Side-chain changes in a minibinder for glutamyl-tRNA amidotransferase

The target is a glutamyl-tRNA amidotransferase from Actinomycetota, possibly a single domain of it, and the binder is a 94-residue helical miniprotein.

Target sequence: MTSIKEQLRQDLTTAMKAGDRDAVGTIRMVLTSVSKAEVSGDSAKELDDAETTAVLTSEAKRRKEAAEEFERAGRQDLANKERAEAEVLARYLPDPLSATELDQLITAAVDTAQQAGLSGGRAMGAVMKDLKQSTVGRVDGADLASAVKQALGLG

Starting binder: DDGLTPEQRKKAAKTLNDLIDIANDFADDAFEGIEDDLSASSKALLKKYRKLVKKARALVKKGQLKTARKILKKALTEFYPKLQIIANLQRASQ

The two are predicted to dock like this:
Amino acid sequence: MTSIKEQLRQDLTTAMKAGDRDAVGTIRMVLTSVSKAEVSGDSAKELDDAETTAVLTSEAKRRKEAAEEFERAGRQDLANKERAEAEVLARYLPDPLSATELDQLITAAVDTAQQAGLSGGRAMGAVMKDLKQSTVGRVDGADLASAVKQALGLG
Amino acid sequence: DDGLTPEQRKKAAKTLNDLIDIANDFADDAFEGIEDDLSASSKALLKKYRKLVKKARALVKKGQLKTARKILKKALTEFYPKLQIIANLQRASQ
Repeated sequence: MTSIKEQLRQDLTTAMKAGDRDAVGTIRMVLTSVSKAEVSGDSAKELDDAETTAVLTSEAKRRKEAAEEFERAGRQDLANKERAEAEVLARYLPDPLSATELDQLITAAVDTAQQAGLSGGRAMGAVMKDLKQSTVGRVDGADLASAVKQALGLG
Repeated sequence: DDGLTPEQRKKAAKTLNDLIDIANDFADDAFEGIEDDLSASSKALLKKYRKLVKKARALVKKGQLKTARKILKKALTEFYPKLQIIANLQRASQ
């Protein structure tokens, strides 16, 4: 099974041979963002697939937000470019969670935190940590946080 | 006092060189064909980024891997995000 980083490197080589400048540019930006995460701690850390997926998700979200800002500013050309880059990133992300799947995951994680006697911010942190691997790249992080807060009665 | 075997140091150096290649390739690809049209301040930022990446590679060659990592981290945290935005805006303004 090929890691996401290995797939990105293979796809970079393929895009270079095909002359696909937009794909090359986007993949190199992604690899640079992964490199930033890998050198940011006290020592170098190789990201696993869940961590790499989190980077890709953040990059895709930032581009979608930039596209909305450019569209509101009347710059459809910039918006289109940002959306095209987000679509390249989406190829490496898992399928989105359905509402039913998300509800089931949140309910189980909240039940676990409550059985552990956690409440407030500690429960919120524990639930978000518990859900990280199963939800990364499959649901908007702000939407997840809002749903978890509501399930915990925090907001 | 890094405690690394010679083989571990060689692998760490290769890893850093690979990350340095990625950092250089970003700047080359992002600014291909538009570098001459950048504002003076944007050119200065790009020049500083490239200087940091070059310094990181020189430090790897000297075996100063911890310092090389810190320099590369500076380039990628302080300069790369700004350069990403600059490149996108410049290409759209052509």

The site runs along a helical stretch of the target from Arg21 to Ser40 and into the loop from Gly41 to Glu46, with Arg63 and Lys81 also nearby. The binder faces it with helices 1 and 3. All structures and binding outcomes here are computed, not measured. Each trial mutates the reference, the best binder so far, and is compared with it.

Trial 1. Glycine in place of Lys73 reduces predicted binding. The lysine, on helix 3, lies against target Val39 and Ser40 and hydrogen-bonds to the Ser40 backbone, whereas glycine only grazes Val39. The cost may come from lost contact or from glycine's tendency to loosen helices.

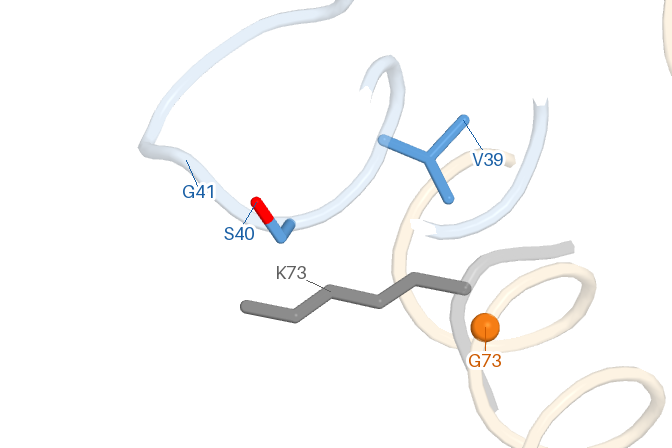
Glycine in place of Lys73 near target Val39, Ser40 and Gly41, with the old residue gray, the new one orange and the target's residues blue. Each close-up shows one of several predicted models, with close polar atoms joined by dashes; the description keeps to bonds found in a majority of the models.

Trial 2. With asparagine in place of Gln84, predicted binding is essentially unchanged. Glutamine rests on target Met29 from helix 3, and the shorter amide scarcely reaches it, suggesting that this contact contributes little.

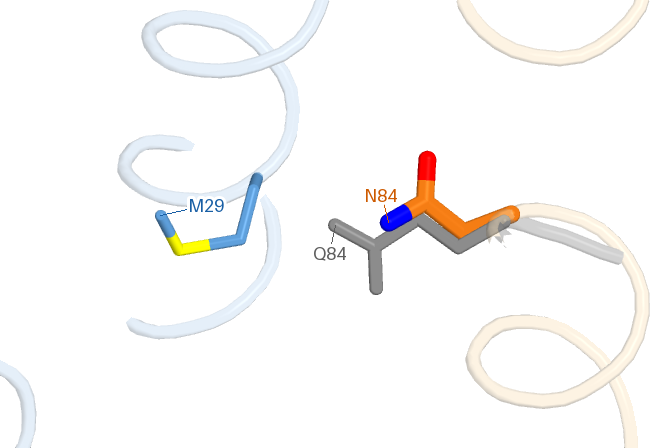
Asparagine in place of Gln84 beside target Met29, with the old binder laid onto the new pose.

Trial 3. Glutamate in place of Leu76 makes the design far less likely to bind, by the model. Leucine, on helix 3, sits against target Ser35 and Lys36. The variant has no reliable pose to inspect, but burying a charge here is probably costly.

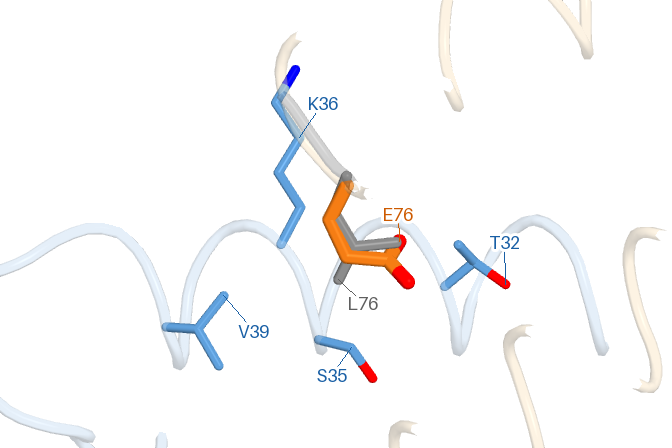
Glutamate in place of Leu76, overlaid on the earlier pose near target Thr32, Ser35, Lys36 and Val39.

Trial 4. Tryptophan in place of Phe26 improves predicted binding. Phenylalanine, on helix 1, only brushes target Thr32, while tryptophan lies against target Arg28, and binder Asp29 gains a salt bridge to target Arg21. The broad indole ring plausibly suits arginine's flat, charged end. This variant becomes the reference.

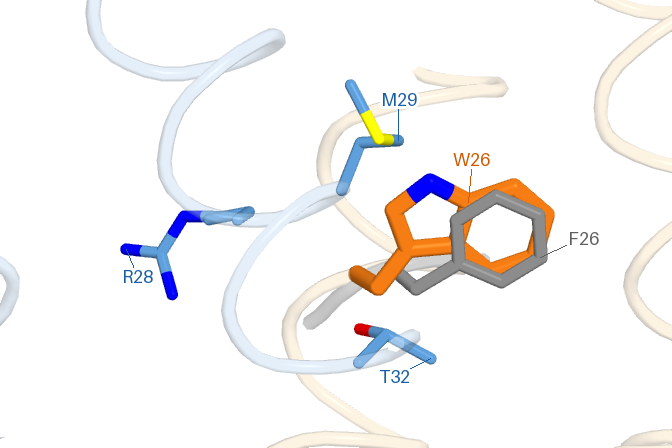
Tryptophan in place of Phe26 near target Arg28, Met29 and Thr32.

Trial 5. With aspartate in place of Leu76, predicted binding falls sharply. The model cannot place this variant with confidence. As with glutamate, a carboxylate seems a poor substitute for leucine's nonpolar surface against target Ser35 and Lys36, despite the lysine's positive charge.

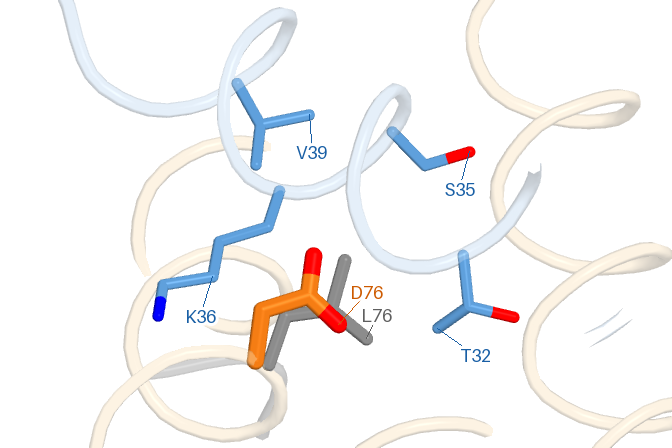
Aspartate in place of Leu76, overlaid on the earlier pose near target Ser35 and Lys36.

Trial 6. Glutamine in place of Leu76, together with proline in place of Arg91, greatly reduces predicted binding. Glutamine hydrogen-bonds to target Ser35 and still meets Lys36. Proline removes a like charge near target Arg21 and makes no lasting contact. Binder Asn88 and Gln90 gain backbone hydrogen bonds with target Lys81, while binder Asp29 loses its bridge to Arg21. Polarity at 76, a proline within helix 3, or both could be responsible.

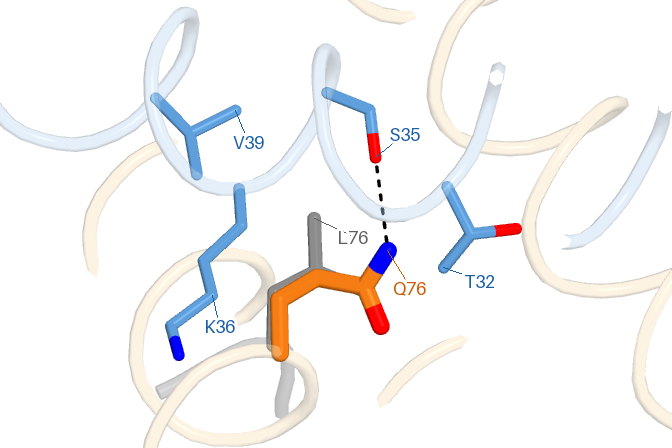
Glutamine in place of Leu76 near target Thr32, Ser35, Lys36 and Val39.

Trial 7. Leucine in place of Ile22 leaves the design much less likely to bind, by the model. From helix 1, isoleucine covers target Leu31 and Thr32, but leucine keeps only Leu31. Binder Trp26 picks up target Met29, and binder Asp29 loses its bridge to target Arg21. Since the two side chains are isomers, shape probably matters here.

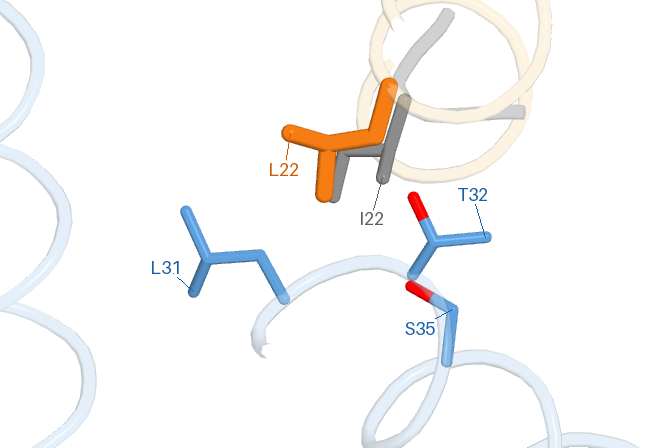
Leucine in place of Ile22 near target Leu31, Thr32 and Ser35.

Trial 8. With asparagine in place of Leu19, predicted binding is improved. Leucine, on helix 1, presses against target Ser35 and Glu38; asparagine hydrogen-bonds to both and stays snug against Ser35. This polar patch may be ill suited to a bulky hydrocarbon. Although binder Asp29 loses its bridge to target Arg21, the variant is the new reference.

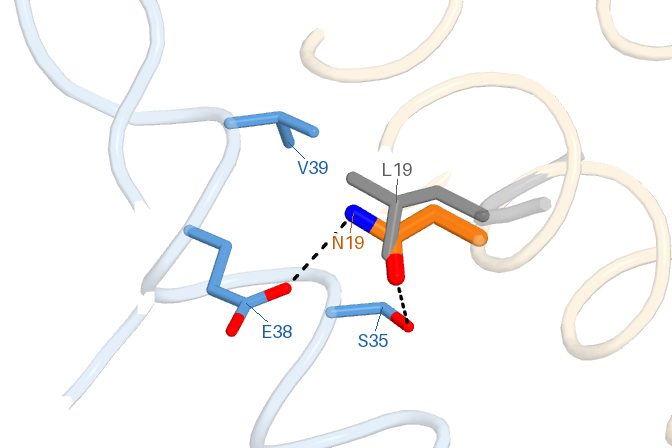
Asparagine in place of Leu19 near target Ser35, Glu38 and Val39.

Trial 9. Glutamate in place of Asp25 leaves predicted binding about level. The longer acid on helix 1 forms a salt bridge with target Arg28, which aspartate hardly reaches in this reference, and binder Leu16 meets target Ala44. The added contacts bring no clear benefit, and Asp25 stays.

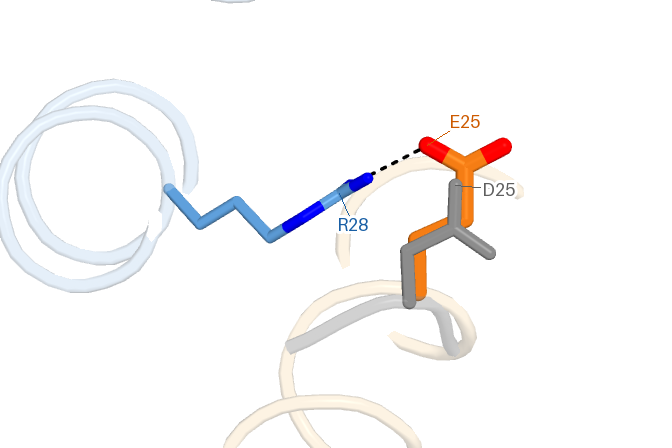
Glutamate in place of Asp25 beside target Arg28.

Trial 10. Alanine in place of Asn19, with lysine in place of Glu32, makes the design more likely to bind, by the model. Alanine gives up both hydrogen bonds and only skims target Ser35 and Val39. In a binder loop, Glu32's salt bridge to target Arg21 disappears, and lysine finds no steady partner. However, binder Thr15 now meets target Glu38 and Ala44, and binder Leu16 also meets Ala44. Helix 1 may be settling differently, though neither mutation can be credited alone. Both enter the reference.

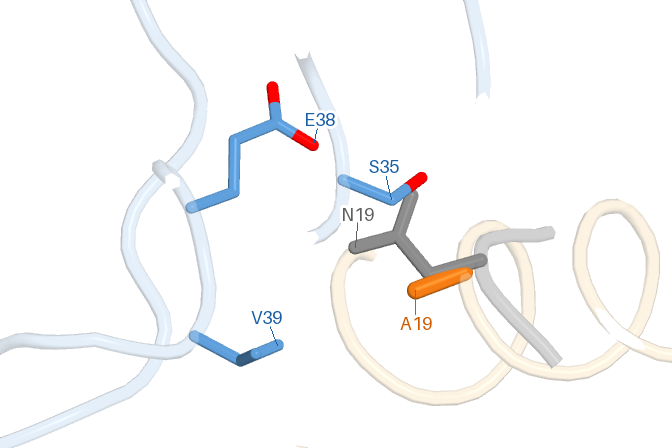
Alanine in place of Asn19 near target Ser35, Glu38 and Val39.

Trial 11. Valine in place of Ala19 makes little difference to predicted binding. It contacts target Ser35 and Val39 more fully than alanine does, and binder Leu72 also meets Val39. The position appears to accept either compact side chain, and alanine is retained.

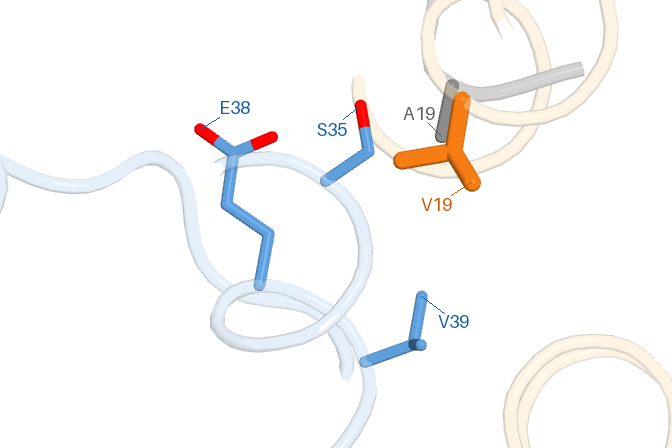
Valine in place of Ala19 near target Ser35, Glu38 and Val39.

Trial 12. With serine in place of Asp1, predicted binding holds steady. Neither residue makes a persistent contact with the target from the binder's amino-terminal loop.

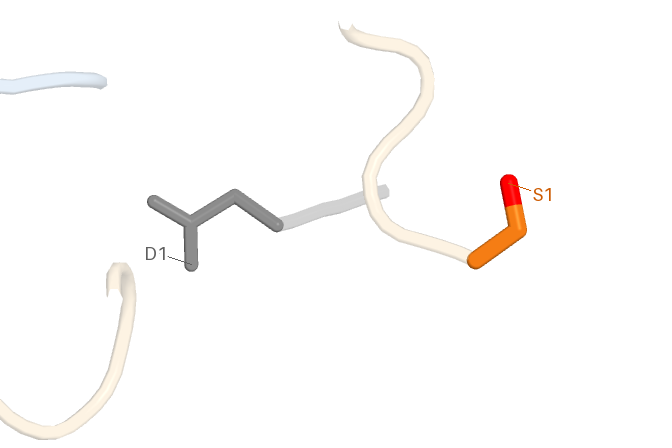
Serine in place of Asp1, with the old binder laid onto the new pose and no target residue close enough to draw.

Trial 13. Tyrosine in place of Arg69 strongly reduces predicted binding. Arginine, on helix 3, lies along the target loop and hydrogen-bonds to the backbone of Val39, Gly41 and Asp42. Tyrosine also covers the loop but lacks the bond to Asp42. Binder Leu16 loses target Ala44, while binder Asp25 gains contact with target Arg28. Arginine's charge and multiple hydrogen-bond donors probably fit this backbone better.

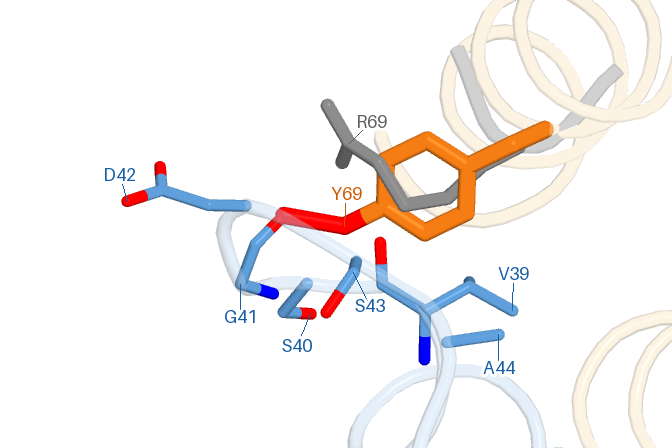
Tyrosine in place of Arg69 beside target Val39 through Ala44.

Trial 14. Asparagine in place of Arg69, plus serine in place of Lys73, makes binding far less likely, by the model. No dependable pose emerges. Both long, basic side chains hydrogen-bond to target backbone between Val39 and Asp42, and their replacements may fall short of it.

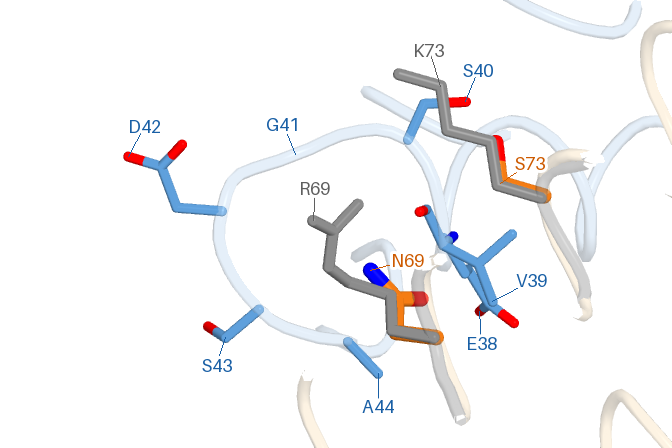
Asparagine in place of Arg69 and serine in place of Lys73, overlaid on the earlier pose near target Glu38 through Ala44.

Trial 15. Aspartate in place of Asn88 leaves predicted binding much the same. On helix 3, a glancing contact with target Lys81 becomes a close one with a salt bridge. The new acid also sits near target Glu82, so repulsion may cancel the attraction.

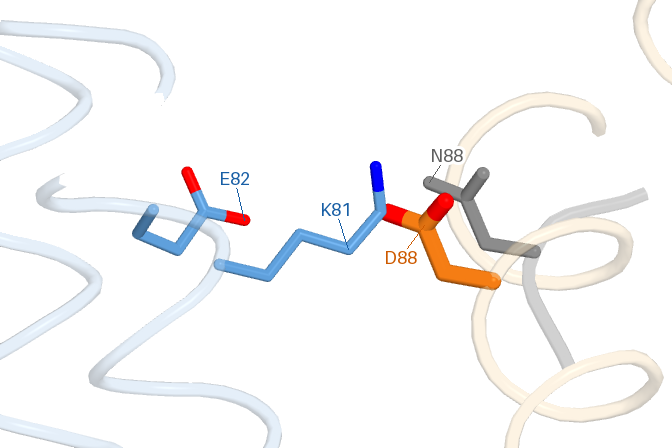
Aspartate in place of Asn88 near target Lys81 and Glu82.

Trial 16. With glutamine in place of Trp26, predicted binding is reduced. Glutamine still lies against target Arg28, whose salt bridge shifts from binder Asp25 to Asp29, and binder Tyr80 loses its contact with target Thr32. Merely reaching Arg28 seems less useful than covering it with a large ring.

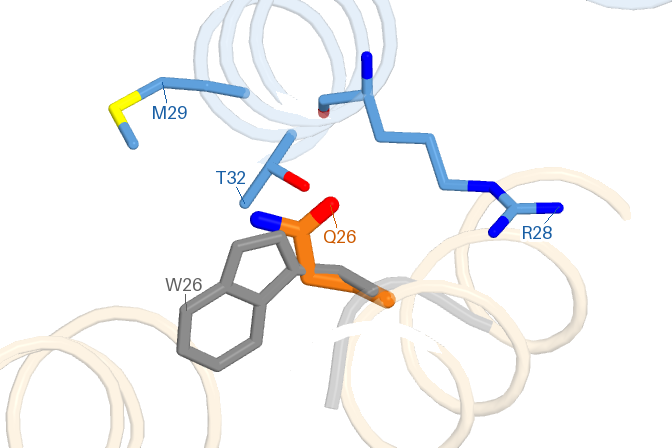
Glutamine in place of Trp26 near target Arg28, Met29 and Thr32.

Trial 17. Serine in place of Lys73, combined with isoleucine in place of Gln84, leaves predicted binding roughly unchanged. Serine loses the hydrogen bond to target Ser40, while isoleucine rests on target Met29, which glutamine only grazes in this reference. A gain may offset a loss, or both may be minor. Neither mutation is kept.

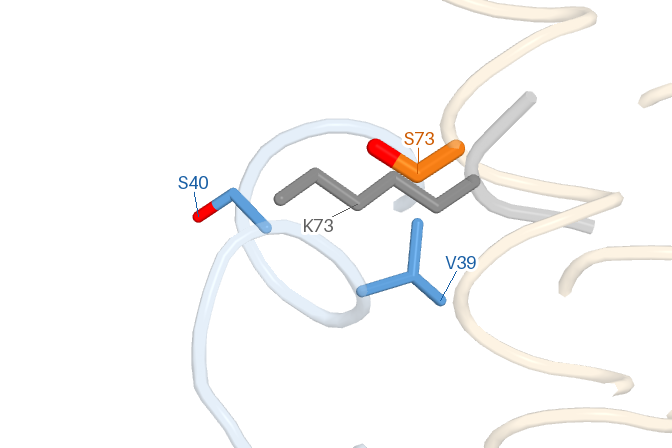
Serine in place of Lys73 near target Val39 and Ser40.

Trial 18. Aspartate in place of Ala12 has no clear effect on predicted binding. This helix 1 position makes fuller contact with target Ala44, while binder Arg69 lies less closely against target Gly41. The reference stands.

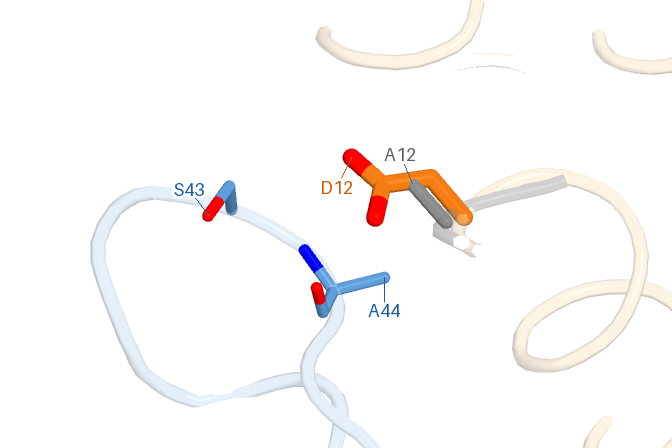
Aspartate in place of Ala12 near target Ser43 and Ala44.

The best design comes from trial 10 and carries alanine in place of Leu19, tryptophan in place of Phe26 and lysine in place of Glu32. By the model, it is far more likely to bind than the start, and its interface is confidently predicted.

Final binder: DDGLTPEQRKKAAKTLNDAIDIANDWADDAFKGIEDDLSASSKALLKKYRKLVKKARALVKKGQLKTARKILKKALTEFYPKLQIIANLQRASQ

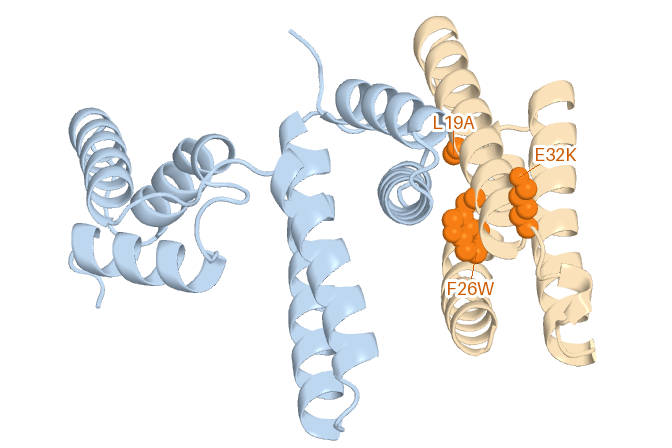
The final complex, with the target pale blue, the binder pale orange and the side chains that differ from the start as orange spheres.

On binder helix 1, the predictions favor isoleucine at 22 against target Leu31 and Thr32, tryptophan at 26 against target Arg28, and a compact residue such as alanine or valine at 19. Binder Asp25 and Asp29 pair with target Arg28 and Arg21, although an added salt bridge does not reliably improve predicted binding.

On helix 3, they favor arginine at 69 for the target loop's backbone and leucine at 76 against target Ser35 and Lys36. Lysine at 73 reaches target Ser40, though serine is tolerated there alongside isoleucine at 84. The predictions argue against acids at 76, leucine at 22, tyrosine at 69, glycine at 73 and glutamine at 26.